# Mutating a minibinder against a Gemmiger alpha/beta hydrolase-fold protein

The binder covered a largely hydrophobic surface on an alpha/beta hydrolase-fold protein from Gemmiger sp.: the edge of a beta sheet, with the helices and loops on either side. Nothing was tested at the bench, so all structures and binding outcomes are model predictions.

Target sequence: MNSFSVEQKRVDVFESAVPNKPVIYLNTYGREGEQIFQYLTDIGCQDFSLVAVSKLEWNHDMVPWDIPPIFKNGASYTSGADEYLHLLINQIIPKAESLLQGTPAWRGIAGYSLAGLFALYSIYQTDTFSRVASVSGSLWFPGIKEYVVSRTPVKKPADIFFSL

Starting binder, 83 residues: MRRRPDFLYVSRDDSEEDLLDAIERMIELSRRRRDDAARASRRRRILDQAQDIKALLNAGEISDEDLEEFYRRIARAIARLLR

A model of the two together, with the target as the first chain:
């Protein structure tokens, strides 16, 4: 495992032993990337890299537009997804992939909850990720239905997986 | 035959219309789950917003086994992409 920081976000890179293999980008609330990588290994996955990004401003970086707080003391959601996606594509991905052997066969993005929403949102903003997983994605997020019906993905992903 | 309500998978062989239909279906299911959770308990509503799963563990709102199963669900989804 190799780790680095970009603009205070933490990036943990779990590299494939074999060159030119796929890479999965995973936005995480905490530092669970190592545990998830271990579970993937335990169920027989091999010949892939995992890049886990943590220390995110969760309710900002994962969120495509502002939503005022619903509860008196609840968190607000502020739009940061476009800025974070730009950071991910232009700084995090190039640096993470410089630590990998060869060129990734393809890039995937995965996330849970708000990061699952971000994963879906990303296909409307970039063609960077060809495979997408949204796990318990926050697809209840206000405005998301109106957003997706009014536009087309930049490029249809090769595979997309949703779970509740 | 209907798809399993827990998950949907869309491949490159499916059309862009099939993709939009799947996304709209998942949006609808996610909203229903959140609405059901709001009526059921405050804990469920917090989990559907899933911002601080470790805080819920520390507060006793979920068990170590719940957290582990959540991480295994993430791993299984990634494994699906790797096939």
């Amino acid at each position: 495992m190799n780790s680095f920081s970009v603009e205070q976000k933490r990036v943990d890179v779990f590299e494939s032993a074999v060159p030119n293999k796929p890479v999965i980008y995973l936005n995480t609330y905490g530092r669970e990337g190592e545990q998830i990588f271990q579970y993937l290994t335990d169920i027989g996955c091999q010949d892939f890299s995992l890049v886990a990004v943590s220390k995110l401003e969760w309710n900002h970086d994962m969120v495509p537009w502002d939503i005022p707080p619903i509860f008196k003391n609840g968190a607000s959601y502020t739009s940061g997804a476009d800025e974070y996606l730009h950071l991910l594509i232009n700084q995090i991905i190039p640096k993470a992939e410089s630590l990998l052997q060869g060129t990734p066969a393809w890039r995937g993005i995965a996330g849970y909850s708000l990061a699952g929403l971000f994963a879906l949102y990303s296909i409307y903003q970039t063609d960077t990720f060809s495979r997408v997983a949204s796990v318990s994605g926050s697809l209840w997020f206000p405005g998301i239905k109106e957003y997706v019906v009014s536009r087309t993905p930049v490029k249809k992903p090769a595979d997309i997986f949703f779970s509740l | 035959m209907r798809r399993r309500p827990d998950f949907l998978y869309v491949s490159r062989d499916d059309s862009e219309e099939d993709l939009l239909d799947a996304i709209e279906r998942m949006i609808e299911l996610s909203r229903r789950r959140r609405d059901d959770a709001a009526r059921a308990s405050r804990r469920r509503r917090i989990l559907d917003q899933a911002q601080d799963i470790k805080a819920l563990l520390n507060a006793g709102e979920i068990s170590d086994e719940d957290l582990e199963e959540f991480y295994r669900r993430i791993a299984r989804a990634i494994a699906r992409l790797l096939r």

Binder strand 2 and its flanking loops paired with target residues A158 to L164. Binder helix 1 lay against target L139, W140 and V148, while helix 4 covered target I24, I36, Y39 and Y112. All mutations below were made in the binder.

## 1. M26->F + I27->E + Q49->F

According to the prediction, M26->F + I27->E + Q49->F made the binder worse at holding the target. In helix 1, F26 kept the methionine's contacts and added target L139, while E27 stayed against target K145 but lost I144. F49, in helix 2, found no lasting partner. Putting a charge beside a hydrophobic patch may have been costly, though no mutation was isolated. The start remained the running best.

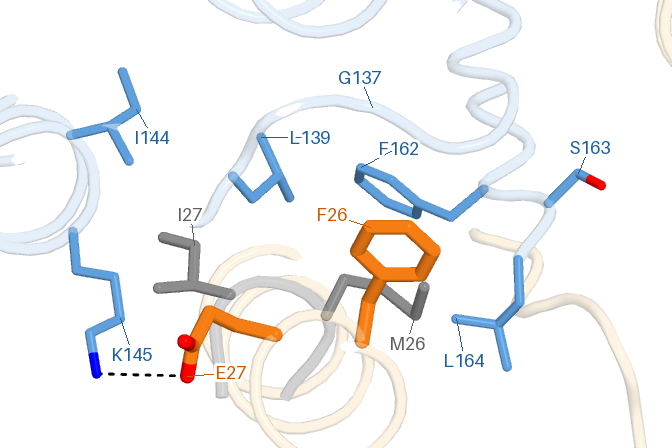
M26->F and I27->E near target L139, I144, K145 and F162, with old side chains gray, new ones orange and target residues blue. These views use one predicted model apiece and draw its polar contacts as dashes; the text goes by what most predictions agree on, which may be fewer bonds.

## 2. Y71->L

Predicted summary for Y71->L: a neutral change, which was not kept. In helix 4, leucine met the same target residues as tyrosine had: E32, Q35, I36 and Y39. An aliphatic side chain apparently covered this target helix adequately without the ring or hydroxyl.

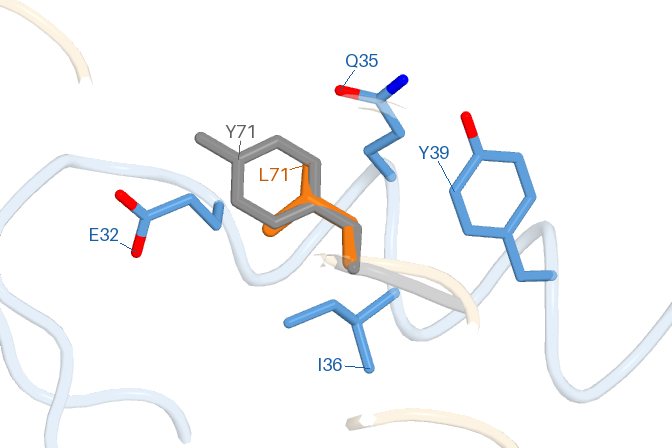
Y71->L beside target E32, Q35, I36 and Y39.

## 3. F7->Y

I'd call F7->Y neutral for predicted binding, and the running best stood. Both rings rested on target F161 and S163 from strand 2, and the added hydroxyl made no new hydrogen bond to the target.

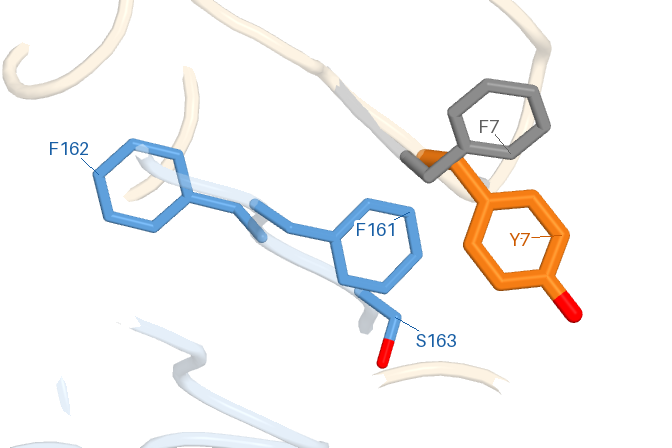
F7->Y with target F161, F162 and S163.

## 4. R45->M

The R45->M variant was predicted to bind about as well as the running best. Arginine in helix 2 had no stable contact with the target, whereas methionine reached target F71. Elsewhere, binder E68 lost target Y39. The new hydrophobic contact brought no net benefit, and the mutation was dropped.

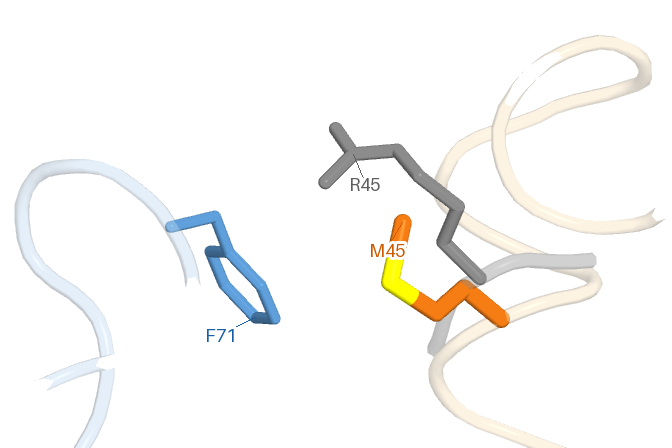
R45->M and target F71.

## 5. D52->N

In the prediction, D52->N left the binder no better or worse at holding the target. This loop residue leaned on target Y29 as either acid or amide, suggesting that its charge mattered little. D52 stayed.

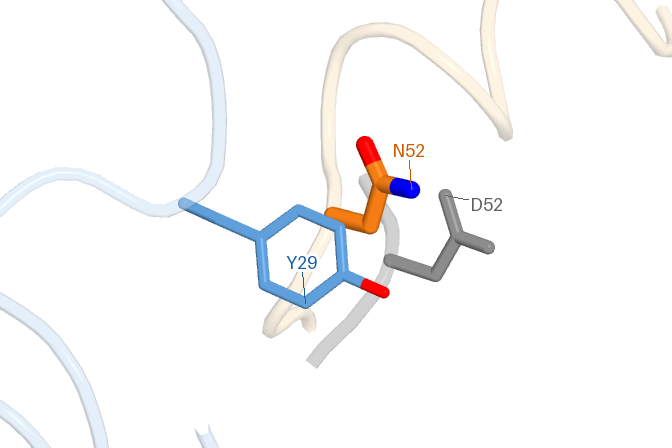
D52->N next to target Y29.

## 6. L81->M

Computed summary for L81->M: a neutral change. Near the end of helix 4, leucine touched target R131, V132 and A133. The longer, more flexible methionine kept these and the backbone hydrogen bond to R131, and also reached target I24, W106, G108 and F161. Wider contact did not translate into an advantage, so L81 remained.

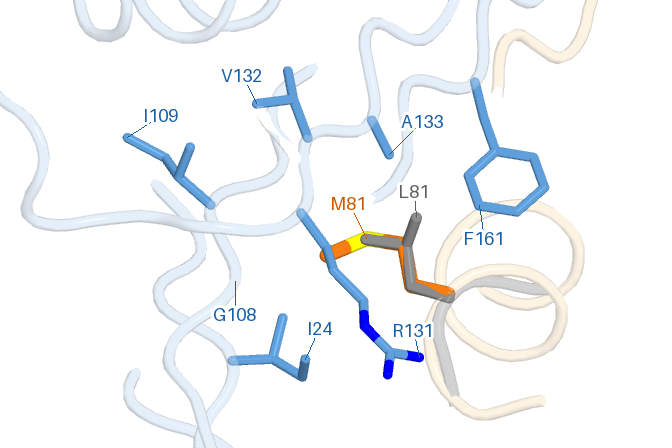
L81->M among target I24, R131, V132, A133 and F161.

## 7. P5->V + L19->F + R34->W

I'd call P5->V + L19->F + R34->W neutral for modelled binding. In helix 1, F19 settled against target K156, P157 and I160, which leucine had only grazed, and W34 added target I70 while keeping W140. Loop position 5 lost its faint contact with target L164. The larger aromatic groups reached more surface, but the set offered no net gain and was not carried forward.

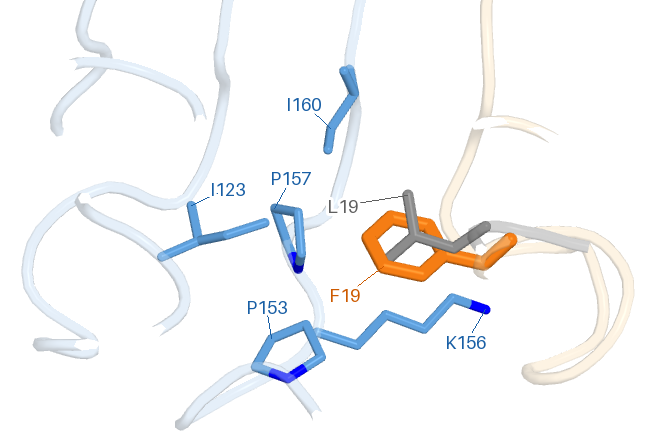
L19->F near target P153, K156, P157 and I160.

## 8. F7->E + Q51->E + I74->V

The F7->E + Q51->E + I74->V variant was expected to bind about as well as the running best. E7 still lay on target F161 and S163. In helix 2, E51 gave up glutamine's hydrogen bond to target N59 and its close contact with W58. In helix 4, V74 kept target I36 and Y112 and added V135. Gains and losses may have cancelled, and none of the mutations was kept.

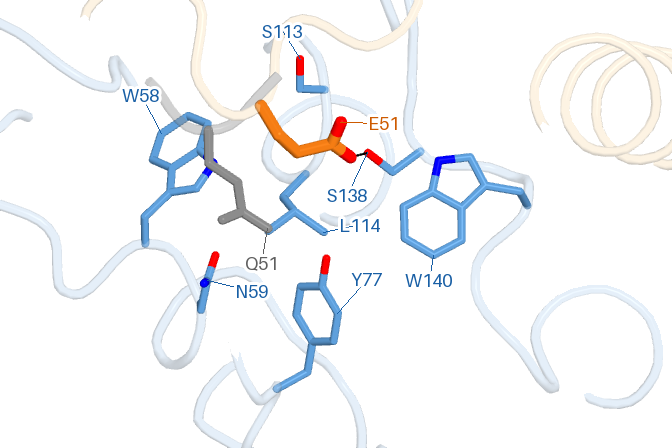
Q51->E with target W58, N59, S113 and W140.

## 9. F7->E + S30->T + D48->A

According to the prediction, F7->E + S30->T + D48->A made the binder better at holding the target. In helix 1, S30 had hydrogen-bonded to the backbone of target G137, L139 and W140. T30 lost those bonds but nestled against both L139 and W140, perhaps helped by its extra methyl group. E7 kept the same neighbours, and position 48 in helix 2 had no persistent target contact before or after.

Elsewhere, binder D6 and L8 gained packing against target L164 and F162 respectively, and binder A50 formed a backbone hydrogen bond to target S113. Binder D52 and E68 lost their contacts. No single mutation could be credited, and all three entered the running best.

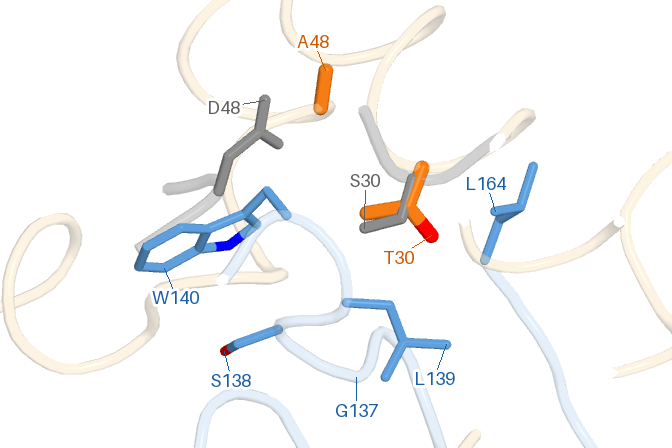
S30->T and D48->A, with target G137, L139, W140 and L164.

## 10. R73->K

Predicted summary for R73->K: a neutral change. From helix 4, lysine preserved the hydrogen bonds to target S136 and the L164 backbone, lost the one to S163, and touched V135. Either long, positively charged donor seemed to suit this polar spot. R73 stayed.

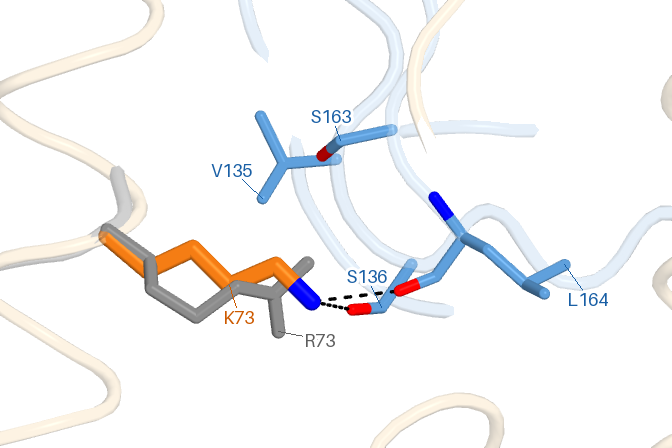
R73->K beside target V135, S136, S163 and L164.

## 11. L82->A

I'd call L82->A neutral for predicted binding, and it was not kept. Leucine at the end of helix 4 had touched target I24, C45, F48 and W106, of which alanine retained only F48. Binder I78 and A79 picked up target F48 and C45 respectively, which may have compensated.

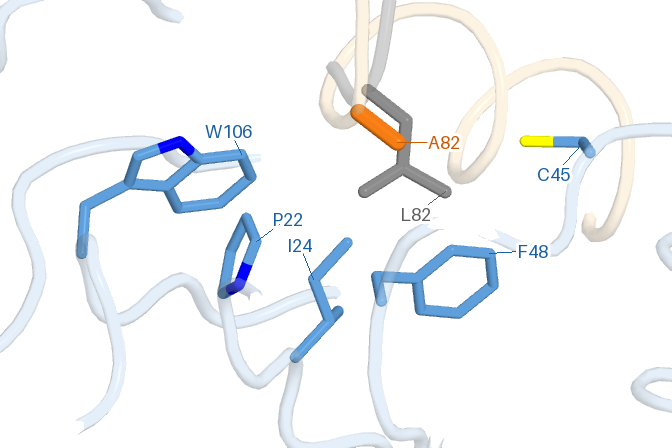
L82->A among target I24, C45, F48 and W106.

## 12. R33->Q

The R33->Q variant was predicted to bind the target better. Arginine in helix 1 had lain against target L164 and hydrogen-bonded to its backbone, whereas glutamine only brushed that residue. Nothing was gained elsewhere, so the contacts did not explain the improvement. Q33 joined the running best.

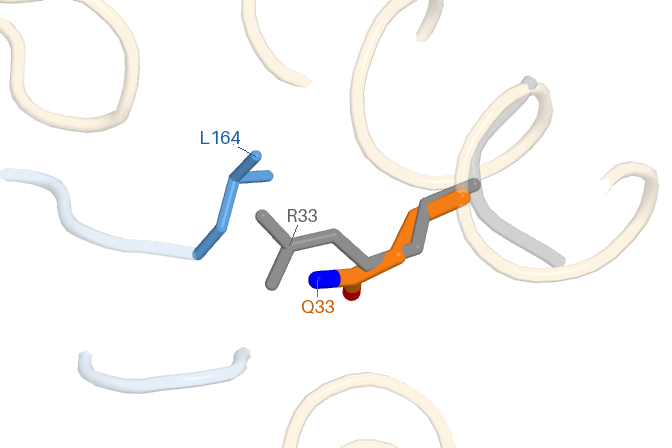
R33->Q and target L164.

## 13. R12->M + A75->M + L81->M

In the prediction, R12->M + A75->M + L81->M made the binder worse at holding the target. Loop residue M12 kept its backbone pairing with target A158. In helix 4, M75 added target I36 and M81 added target G108. However, binder Q51, K54 and F70 lost packing against target W140, W58 and S136 respectively, so extra bulk may have shifted the binder. L81->M alone had been neutral in the starting binder, hinting at the other mutations or the combination. The set was dropped.

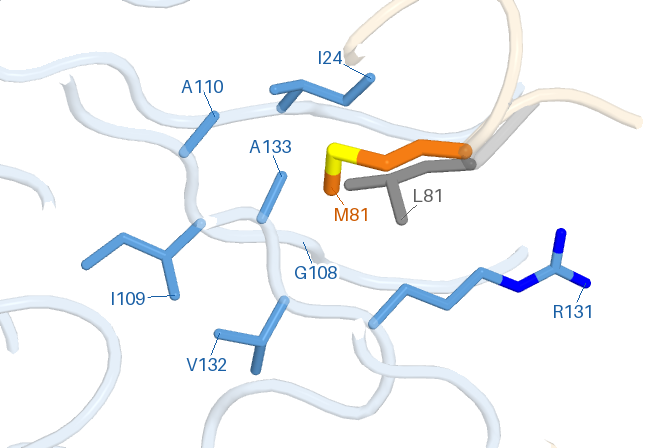
L81->M with target I24, G108, R131 and A133.

## 14. V10->A + K54->R + A79->G

Computed summary for V10->A + K54->R + A79->G: a setback. In strand 2, A10 kept the backbone hydrogen bond to target I160 but lost valine's packing there. In helix 3, R54 let go of target Y29 and W58. Position 79 remained marginal to the interface, though glycine could have loosened helix 4. Binder L20 also lost target V148 and V149. Any of these might have contributed, and the running best stood.

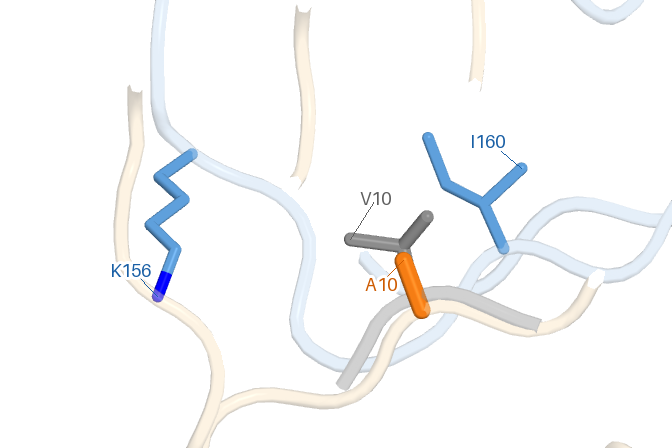
V10->A near target K156 and I160.

## 15. S11->T

I'd call S11->T neutral for modelled binding, and it was not kept. This strand 2 position held its backbone hydrogen bond to target K156 with either residue, apparently indifferent to the added methyl group.

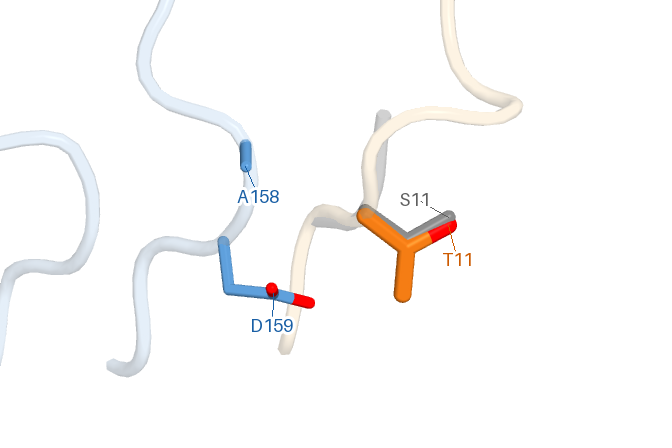
S11->T beside target A158 and D159.

## The final design and what the target favored

The best design overall came from design 12 and carried F7->E + S30->T + R33->Q + D48->A. It was predicted to bind better than the start, with a confidently modelled interface.

Final binder: MRRRPDELYVSRDDSEEDLLDAIERMIELTRRQRDDAARASRRRRILAQAQDIKALLNAGEISDEDLEEFYRRIARAIARLLR

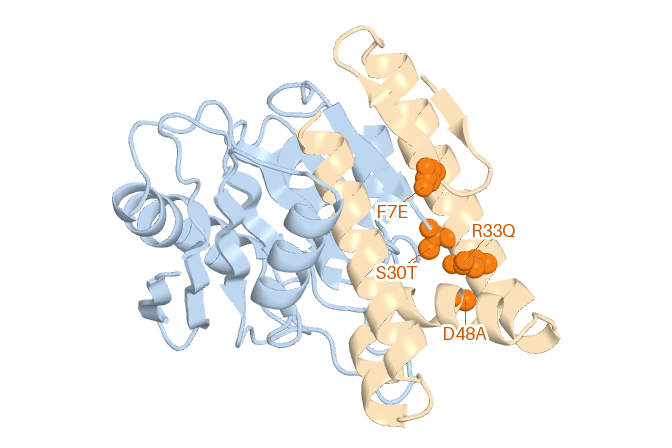
The whole final complex, with the target pale blue, the binder pale orange and side chains that differ from the start as orange spheres.

The predictions favored a binder that extended the target's sheet through the backbones of D6, L8, V10 and R12, with hydrophobic side chains on both flanks. Binder L20, I23, M26 and I27 covered one side, and I74, I78 and L81 the other, although several of these were never varied. Binder position 73 suited a long, positive hydrogen-bond donor. Glutamine was favored over arginine at 33, while threonine at 30 was favored only as part of a set with E7 and A48.

Binder positions 7, 52, 71 and 82 tolerated the substitutions tried, and extra contacts alone did not reliably improve predicted binding. The predictions disfavored sets that put a charge at 27, added bulk at 75, or trimmed V10 while replacing K54 and A79. Each of those warnings rested on combined mutations, so none could be pinned on one residue.